# Substitutions in a minibinder against a putative myo-inositol 2-dehydrogenase

The target is a putative myo-inositol 2-dehydrogenase (IolG-like) from Enterobacteriaceae.

Target sequence, possibly a single domain: MKKLRCGVIGLGRVGKMHVENMYLLPQLDIICAADYFIEEMSDWLYSVNIISGYKNYQELLQRDDIEAVFIFTSTDMHEEIVTAAAQAGKHIFCEKPLSMNEDEQASMAVLRKVKEKGGDAAGCL

Starting minibinder sequence: MKDFISEEEIKKLKELGFEEVEVELKEIVDKFAMFEIYNGKEVTIGIFILIDDGKPRVYVFVFYKDGDNIYVKSFLLKN

A model of the two together, with the target as the first chain:
Amino acid sequence: MKKLRCGVIGLGRVGKMHVENMYLLPQLDIICAADYFIEEMSDWLYSVNIISGYKNYQELLQRDDIEAVFIFTSTDMHEEIVTAAAQAGKHIFCEKPLSMNEDEQASMAVLRKVKEKGGDAAGCL
Amino acid sequence: MKDFISEEEIKKLKELGFEEVEVELKEIVDKFAMFEIYNGKEVTIGIFILIDDGKPRVYVFVFYKDGDNIYVKSFLLKN
Repeated sequence: MKKLRCGVIGLGRVGKMHVENMYLLPQLDIICAADYFIEEMSDWLYSVNIISGYKNYQELLQRDDIEAVFIFTSTDMHEEIVTAAAQAGKHIFCEKPLSMNEDEQASMAVLRKVKEKGGDAAGCL
Repeated sequence: MKDFISEEEIKKLKELGFEEVEVELKEIVDKFAMFEIYNGKEVTIGIFILIDDGKPRVYVFVFYKDGDNIYVKSFLLKN
């Protein structure tokens, strides 16, 4: 069975809960994770079989051996990280409702921009 | 038929540019593994961006887990 090689961005309480639910799934291979406080998480990373941890999520996105990223950060980081992950050509999962009151249009602008940039990828250089 | 997302929420997604689509779970498994996000009978909404030949497709998936059964409704952002 081919596993989806993925990284996780955001290891707060919610992010750790998701990884603890995910790491034994036969469809996933969680190769790496990123969190600003990653240096304080060595024992936890070992407990869920994650080999590589990064303080800066951009380092995670540079890996050619990951196909997808799961974004479990706070909502205020979603626009930045989703945009960067899409530019890196990664499949993206982001667990948060699209519909937030005033922020819906801002969230949609980000998603539309991501959709448009993917169509221009071949002409980027 | 399981109605785990309200018609008002569906109308809101349509106003944002999404259309309900049928997507086979196998395609999602090949790009993302299906996984349990919540325990019990809660609803999870996820944004999936699938890169296909360099072209992003933006989905909203609404998941409902009831024991071992997972139900999904899928919405695709149209141009």

All structures and outcomes below are computed predictions, and none has been measured experimentally.

## K12E + I45F

The binder mutant K12E + I45F has lower predicted affinity than the starting design, which is the initial baseline. In that design, K12 on helix 1 forms a salt bridge with target E104, and I45 on strand 2 grazes target K96 and P97. The mutant cannot be placed reliably on the target. Charge reversal is a plausible cause, but this pair does not separate it from the added bulk at position 45.

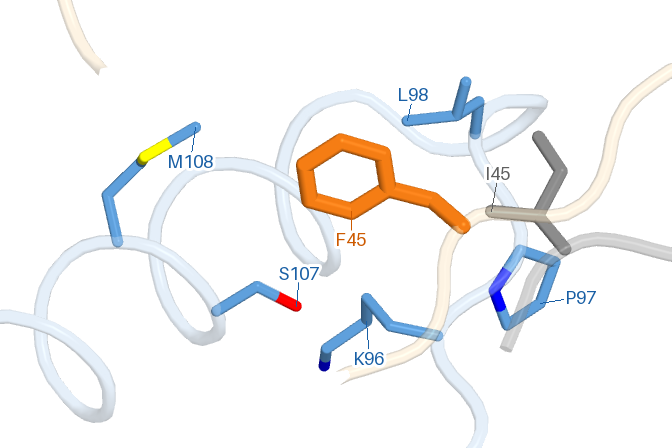
I45F near target K96, P97 and L98, with the old side chain in gray, the new one in orange and target residues in blue. These views use one predicted model apiece and draw its polar contacts as dashes; only those that persist from model to model count as bonds in the text.

## L50I

Predicted affinity is essentially unchanged by L50I, and the baseline stands. L50 on strand 2 rests against target H91, whereas isoleucine only brushes it. Binder I47 gains a contact with target K96, which may offset the looser fit.

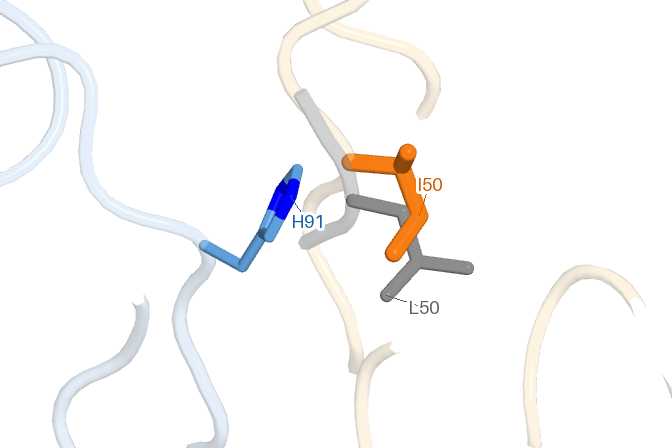
L50I beside target H91.

## F18W

F18W lowers predicted affinity and is not kept. F18 on strand 1 lies against M108 in a target helix, and the tryptophan mutant yields no dependable model of the complex. Both side chains are aromatic, so the larger ring system may simply fit this space poorly.

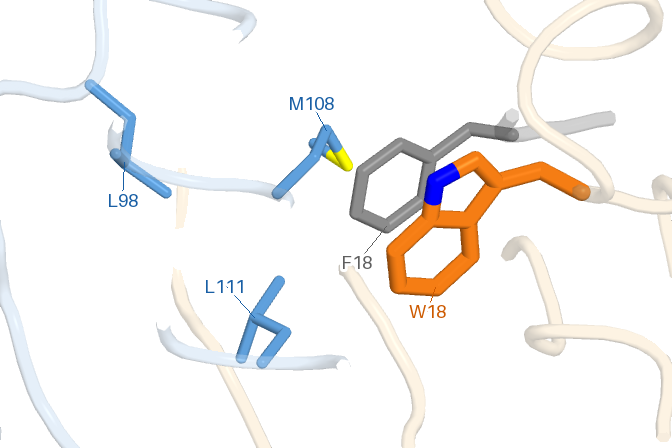
F18W with target L98, M108 and L111.

## K12E

On its own, K12E gives lower predicted affinity and is discarded. The lysine that pairs with target E104 becomes a like-charged carboxylate, and the binding mode becomes uncertain. Repulsion in place of attraction is the likely reason. This substitution could account for the result of K12E + I45F, leaving the effect of I45F unknown.

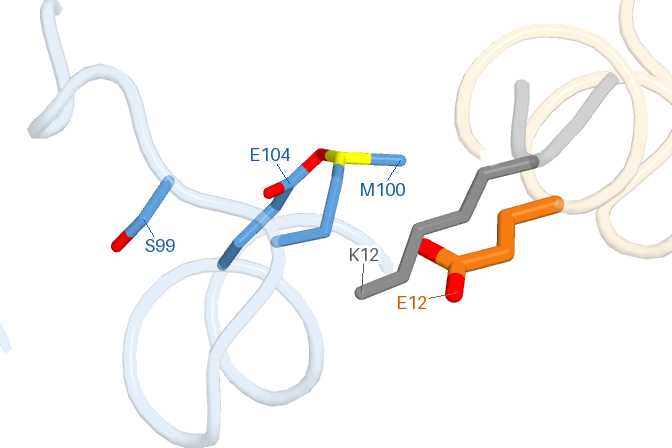
K12E near target S99, M100 and E104.

## F32V

With F32V, predicted affinity stays about level, and the baseline keeps phenylalanine. F32 on helix 2 contacts target L4, F70 and F93; the smaller valine retains F70 and F93. Elsewhere, binder F35 loses target F70 and binder V60 loses target L98, while binder I47 gains target K96. A smaller hydrophobic side chain appears adequate here.

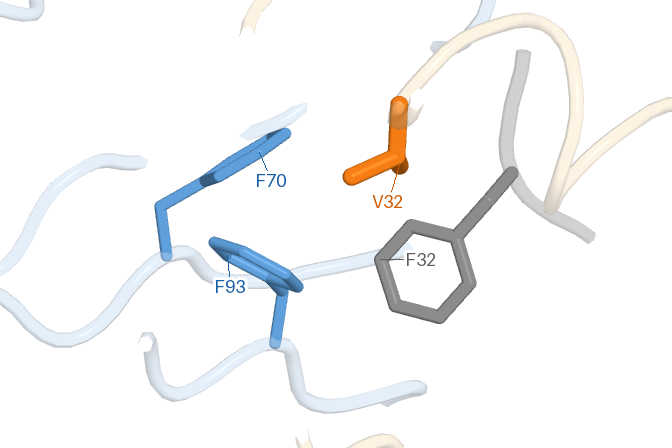
F32V with target F70 and F93, with the old binder superimposed on the new pose.

## I49R

Predicted affinity is lower for I49R, which is set aside. I49 on strand 2 forms a backbone hydrogen bond with target I92, and its side chain nestles against target I92 and V114. No trustworthy complex emerges with arginine. A long, charged side chain is probably costly to bury in this hydrophobic site and may disturb the strand pairing.

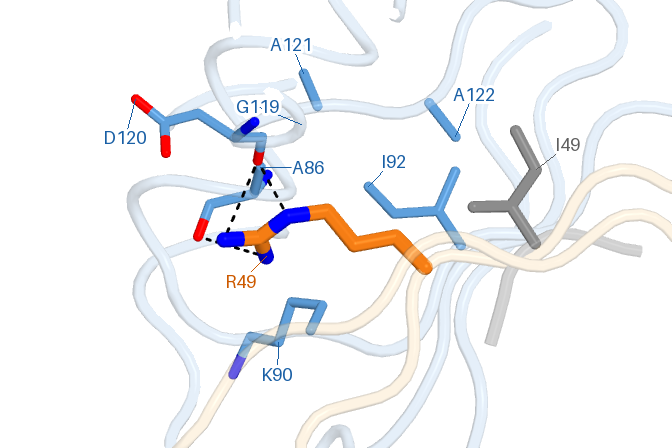
I49R among target residues including A86, K90 and I92.

## V58N

The V58N mutant has lower predicted affinity, so valine stays. V58 on strand 3 makes a nonpolar contact with target L111, and the mutant has no well-defined position on the target. Asparagine is close to valine in size, but its amide needs hydrogen-bond partners that a leucine side chain cannot supply, which may explain the loss.

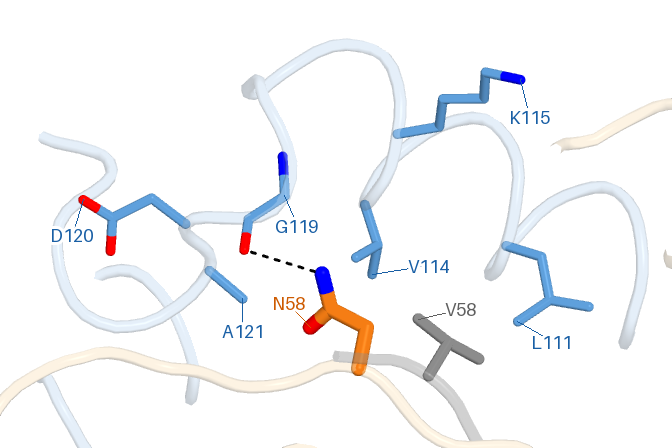
V58N near target L111, V114 and K115.

## I51L

I51L results in lower predicted affinity and is dropped. I51 on strand 2 sits against target G89 and K90 and makes a backbone hydrogen bond to target H91. With leucine, the complex is no longer modelled with confidence. Isoleucine's β-branched shape favors strands and may support this local geometry, although the contacts do not establish the cause.

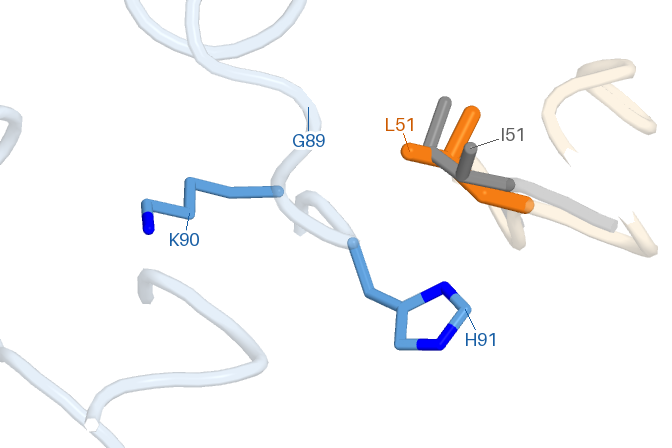
I51L beside target G89, K90 and H91.

## M34L

M34L makes little difference to predicted affinity and is not adopted. M34 on helix 2 only skims target L25 and Q27, and leucine has no consistent contact. Backbone hydrogen bonds appear from binder I45 and G54 to target K96 and G119, respectively. Packing against target H91 shifts from binder L50 to I51, and binder V60 loses target L98. These changes seem to balance.

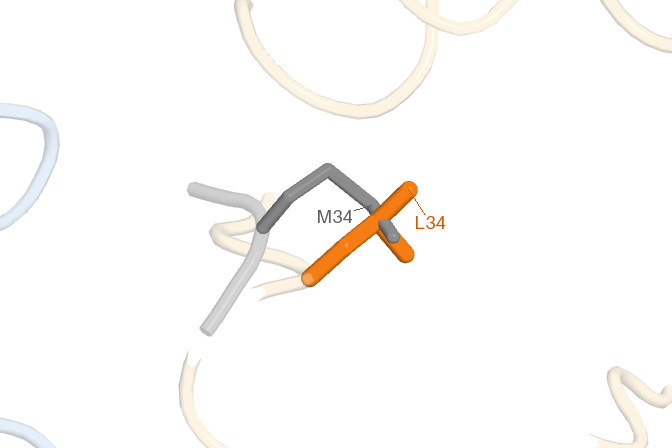
M34L, with no target residue near enough to be drawn.

## V43I + I45D

Predicted affinity is higher with V43I + I45D, and this mutant becomes the baseline. Both positions lie on strand 2. Residue 43 makes no persistent target contact before or after, while D45 settles against target L98 in place of isoleucine's marginal contact with target K96 and P97. Binder I28 and K31 gain target H91 and Q27, respectively, and binder V60 loses target L98.

Aspartate is an unusual partner for leucine. The nearby positive charge of target K96 might favor it, but no salt bridge is seen, and neither substitution can be credited alone.

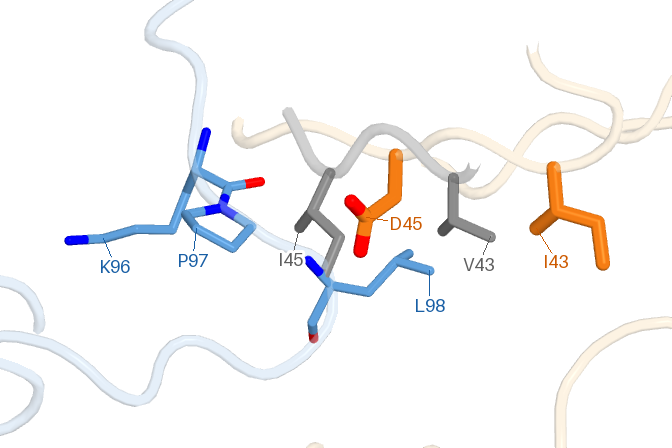
I45D and V43I with target K96, P97 and L98.

## L16E + D45I

Combining L16E with the reversion D45I lowers predicted affinity, leaving the baseline in place. L16 on helix 1 contacts target M100, E104 and M108 and makes a backbone hydrogen bond to target R112, while D45 touches target L98. The mutant's placement is unresolved. Glutamate would remove hydrophobic surface and bring negative charge near target E104, but the reversion may also contribute.

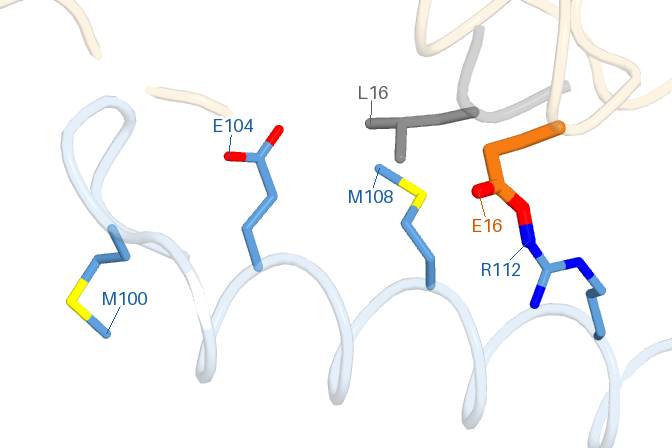
L16E with target M100, E104, M108 and R112.

## D45W + G54Y

Predicted affinity is far lower for D45W + G54Y, and neither substitution is retained. In the baseline, D45 meets target L98, and G54 occupies a binder loop with no lasting target contact. The mutant gives no credible bound arrangement. Tryptophan may crowd the target loop, or tyrosine may disfavor a turn that glycine allows; the two effects cannot be distinguished.

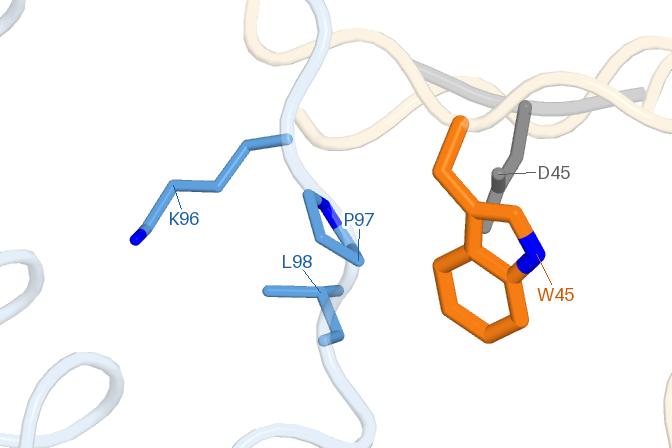
D45W near target K96, P97 and L98.

## E36M

E36M gives higher predicted affinity and joins the baseline. On helix 2, both glutamate and methionine lie against target F93. Methionine offers similar reach without a charge, which probably suits the aromatic surface better. Binder V60 regains target L98 and binder K78 adds a backbone hydrogen bond to target K115, while binder L16 loses target M100.

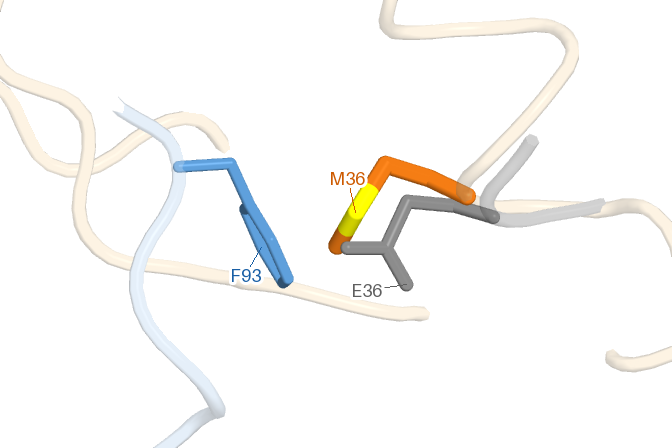
E36M beside target F93.

## F35Y

For F35Y, predicted affinity is much lower, and the substitution is rejected. F35 on helix 2 fits into a hydrophobic cluster of target M22, F70, F72 and F93. Tyrosine hydrogen-bonds to target H18 and contacts H18 and M22, but loses the target phenylalanines. Binder P56 also gains target K115. The hydroxyl appears to draw the ring away from the cluster, at a cost that the new hydrogen bond does not repay.

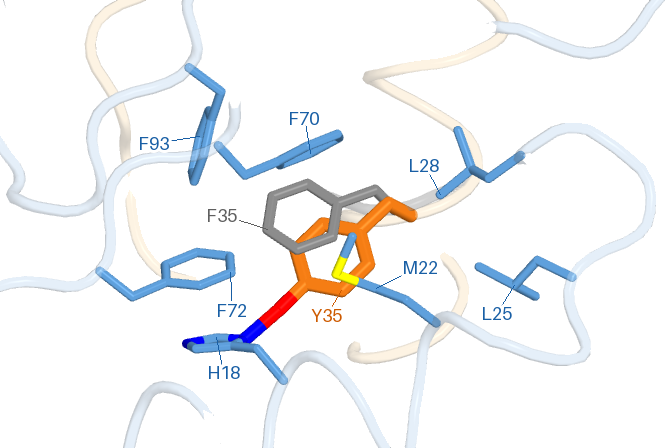
F35Y among target residues including H18, M22, F70, F72 and F93.

## Y38S

The Y38S mutant shows higher predicted affinity and is carried forward. Y38 on helix 2 hydrogen-bonds to target H18 and leans on target N21, whereas serine touches target L25 instead. These contacts do not readily explain the gain. One possibility is that removing the bulky ring lets the helix seat more comfortably.

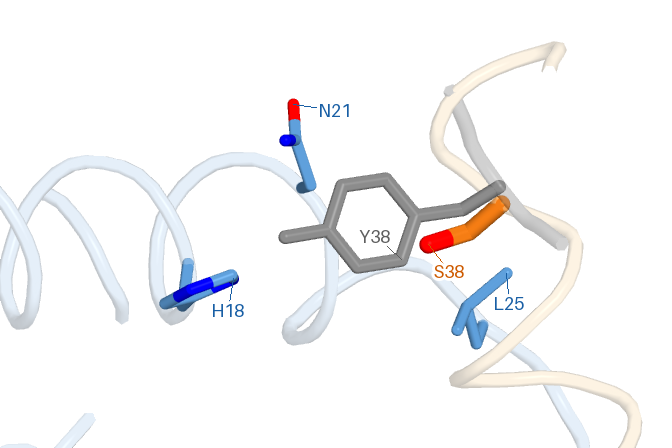
Y38S with target H18, N21 and L25.

## L13I + M36V

L13I + M36V leads to lower predicted affinity and is not kept. In this background, neither leucine nor isoleucine at position 13 on helix 1 holds a target contact. M36 reaches target F93, but the shorter valine does not, and the salt bridge from binder K12 to target E104 also disappears. Lost packing is a plausible cause, though L13I could be disturbing its neighbor K12.

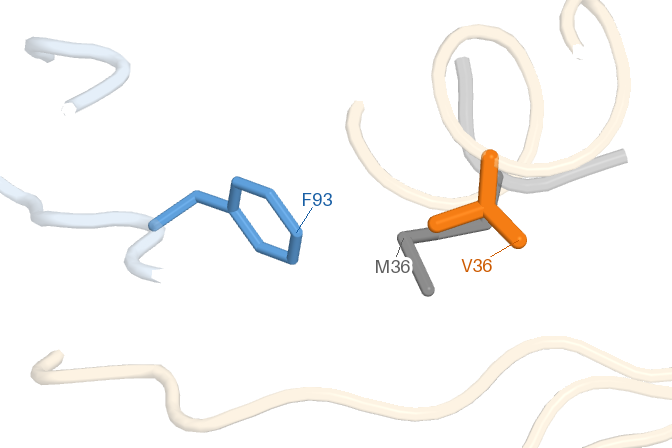
M36V beside target F93.

## Final design: E36M + Y38S + V43I + I45D

The best design carries E36M + Y38S + V43I + I45D. Its predicted affinity is far higher than that of the starting design, and its interface is modelled with confidence.

Final sequence: MKDFISEEEIKKLKELGFEEVEVELKEIVDKFAMFMISNGKEITDGIFILIDDGKPRVYVFVFYKDGDNIYVKSFLLKN

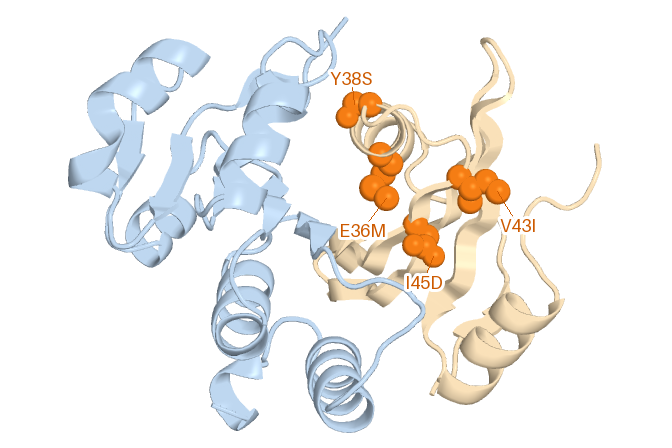
The final complex, with the target in pale blue, the binder in pale orange and the side chains that differ from the start as orange spheres.

## What the predictions favor

The predictions favor a binder that pairs a strand with the target and surrounds it with fitted hydrophobic side chains. Binder I47 and I49 make backbone hydrogen bonds to target C94 and I92. Isoleucine is preferred to arginine at binder position 49 and even to leucine at 51, and valine is preferred to polar asparagine at 58, facing target L111.

On binder helix 2, the models favor phenylalanine at 35 in the target's aromatic cluster, a long nonpolar methionine at 36 against target F93, and a small serine at 38. Binder positions 32, 34 and 50 tolerate the hydrophobic alternatives tried. Against the target helix bearing E104 and M108, the favored binder keeps a positive charge at 12, leucine at 16 and phenylalanine at 18. Aspartate at 45 is supported only as a pair with isoleucine at 43.

The predictions argue against negative charge opposite target E104, polar groups in the hydrophobic contacts at binder positions 49 and 58, a larger ring at 18, and bulky aromatics at 45 and 54 together. They also disfavor tyrosine at 35 or 38, even though it hydrogen-bonds to target H18 from either position.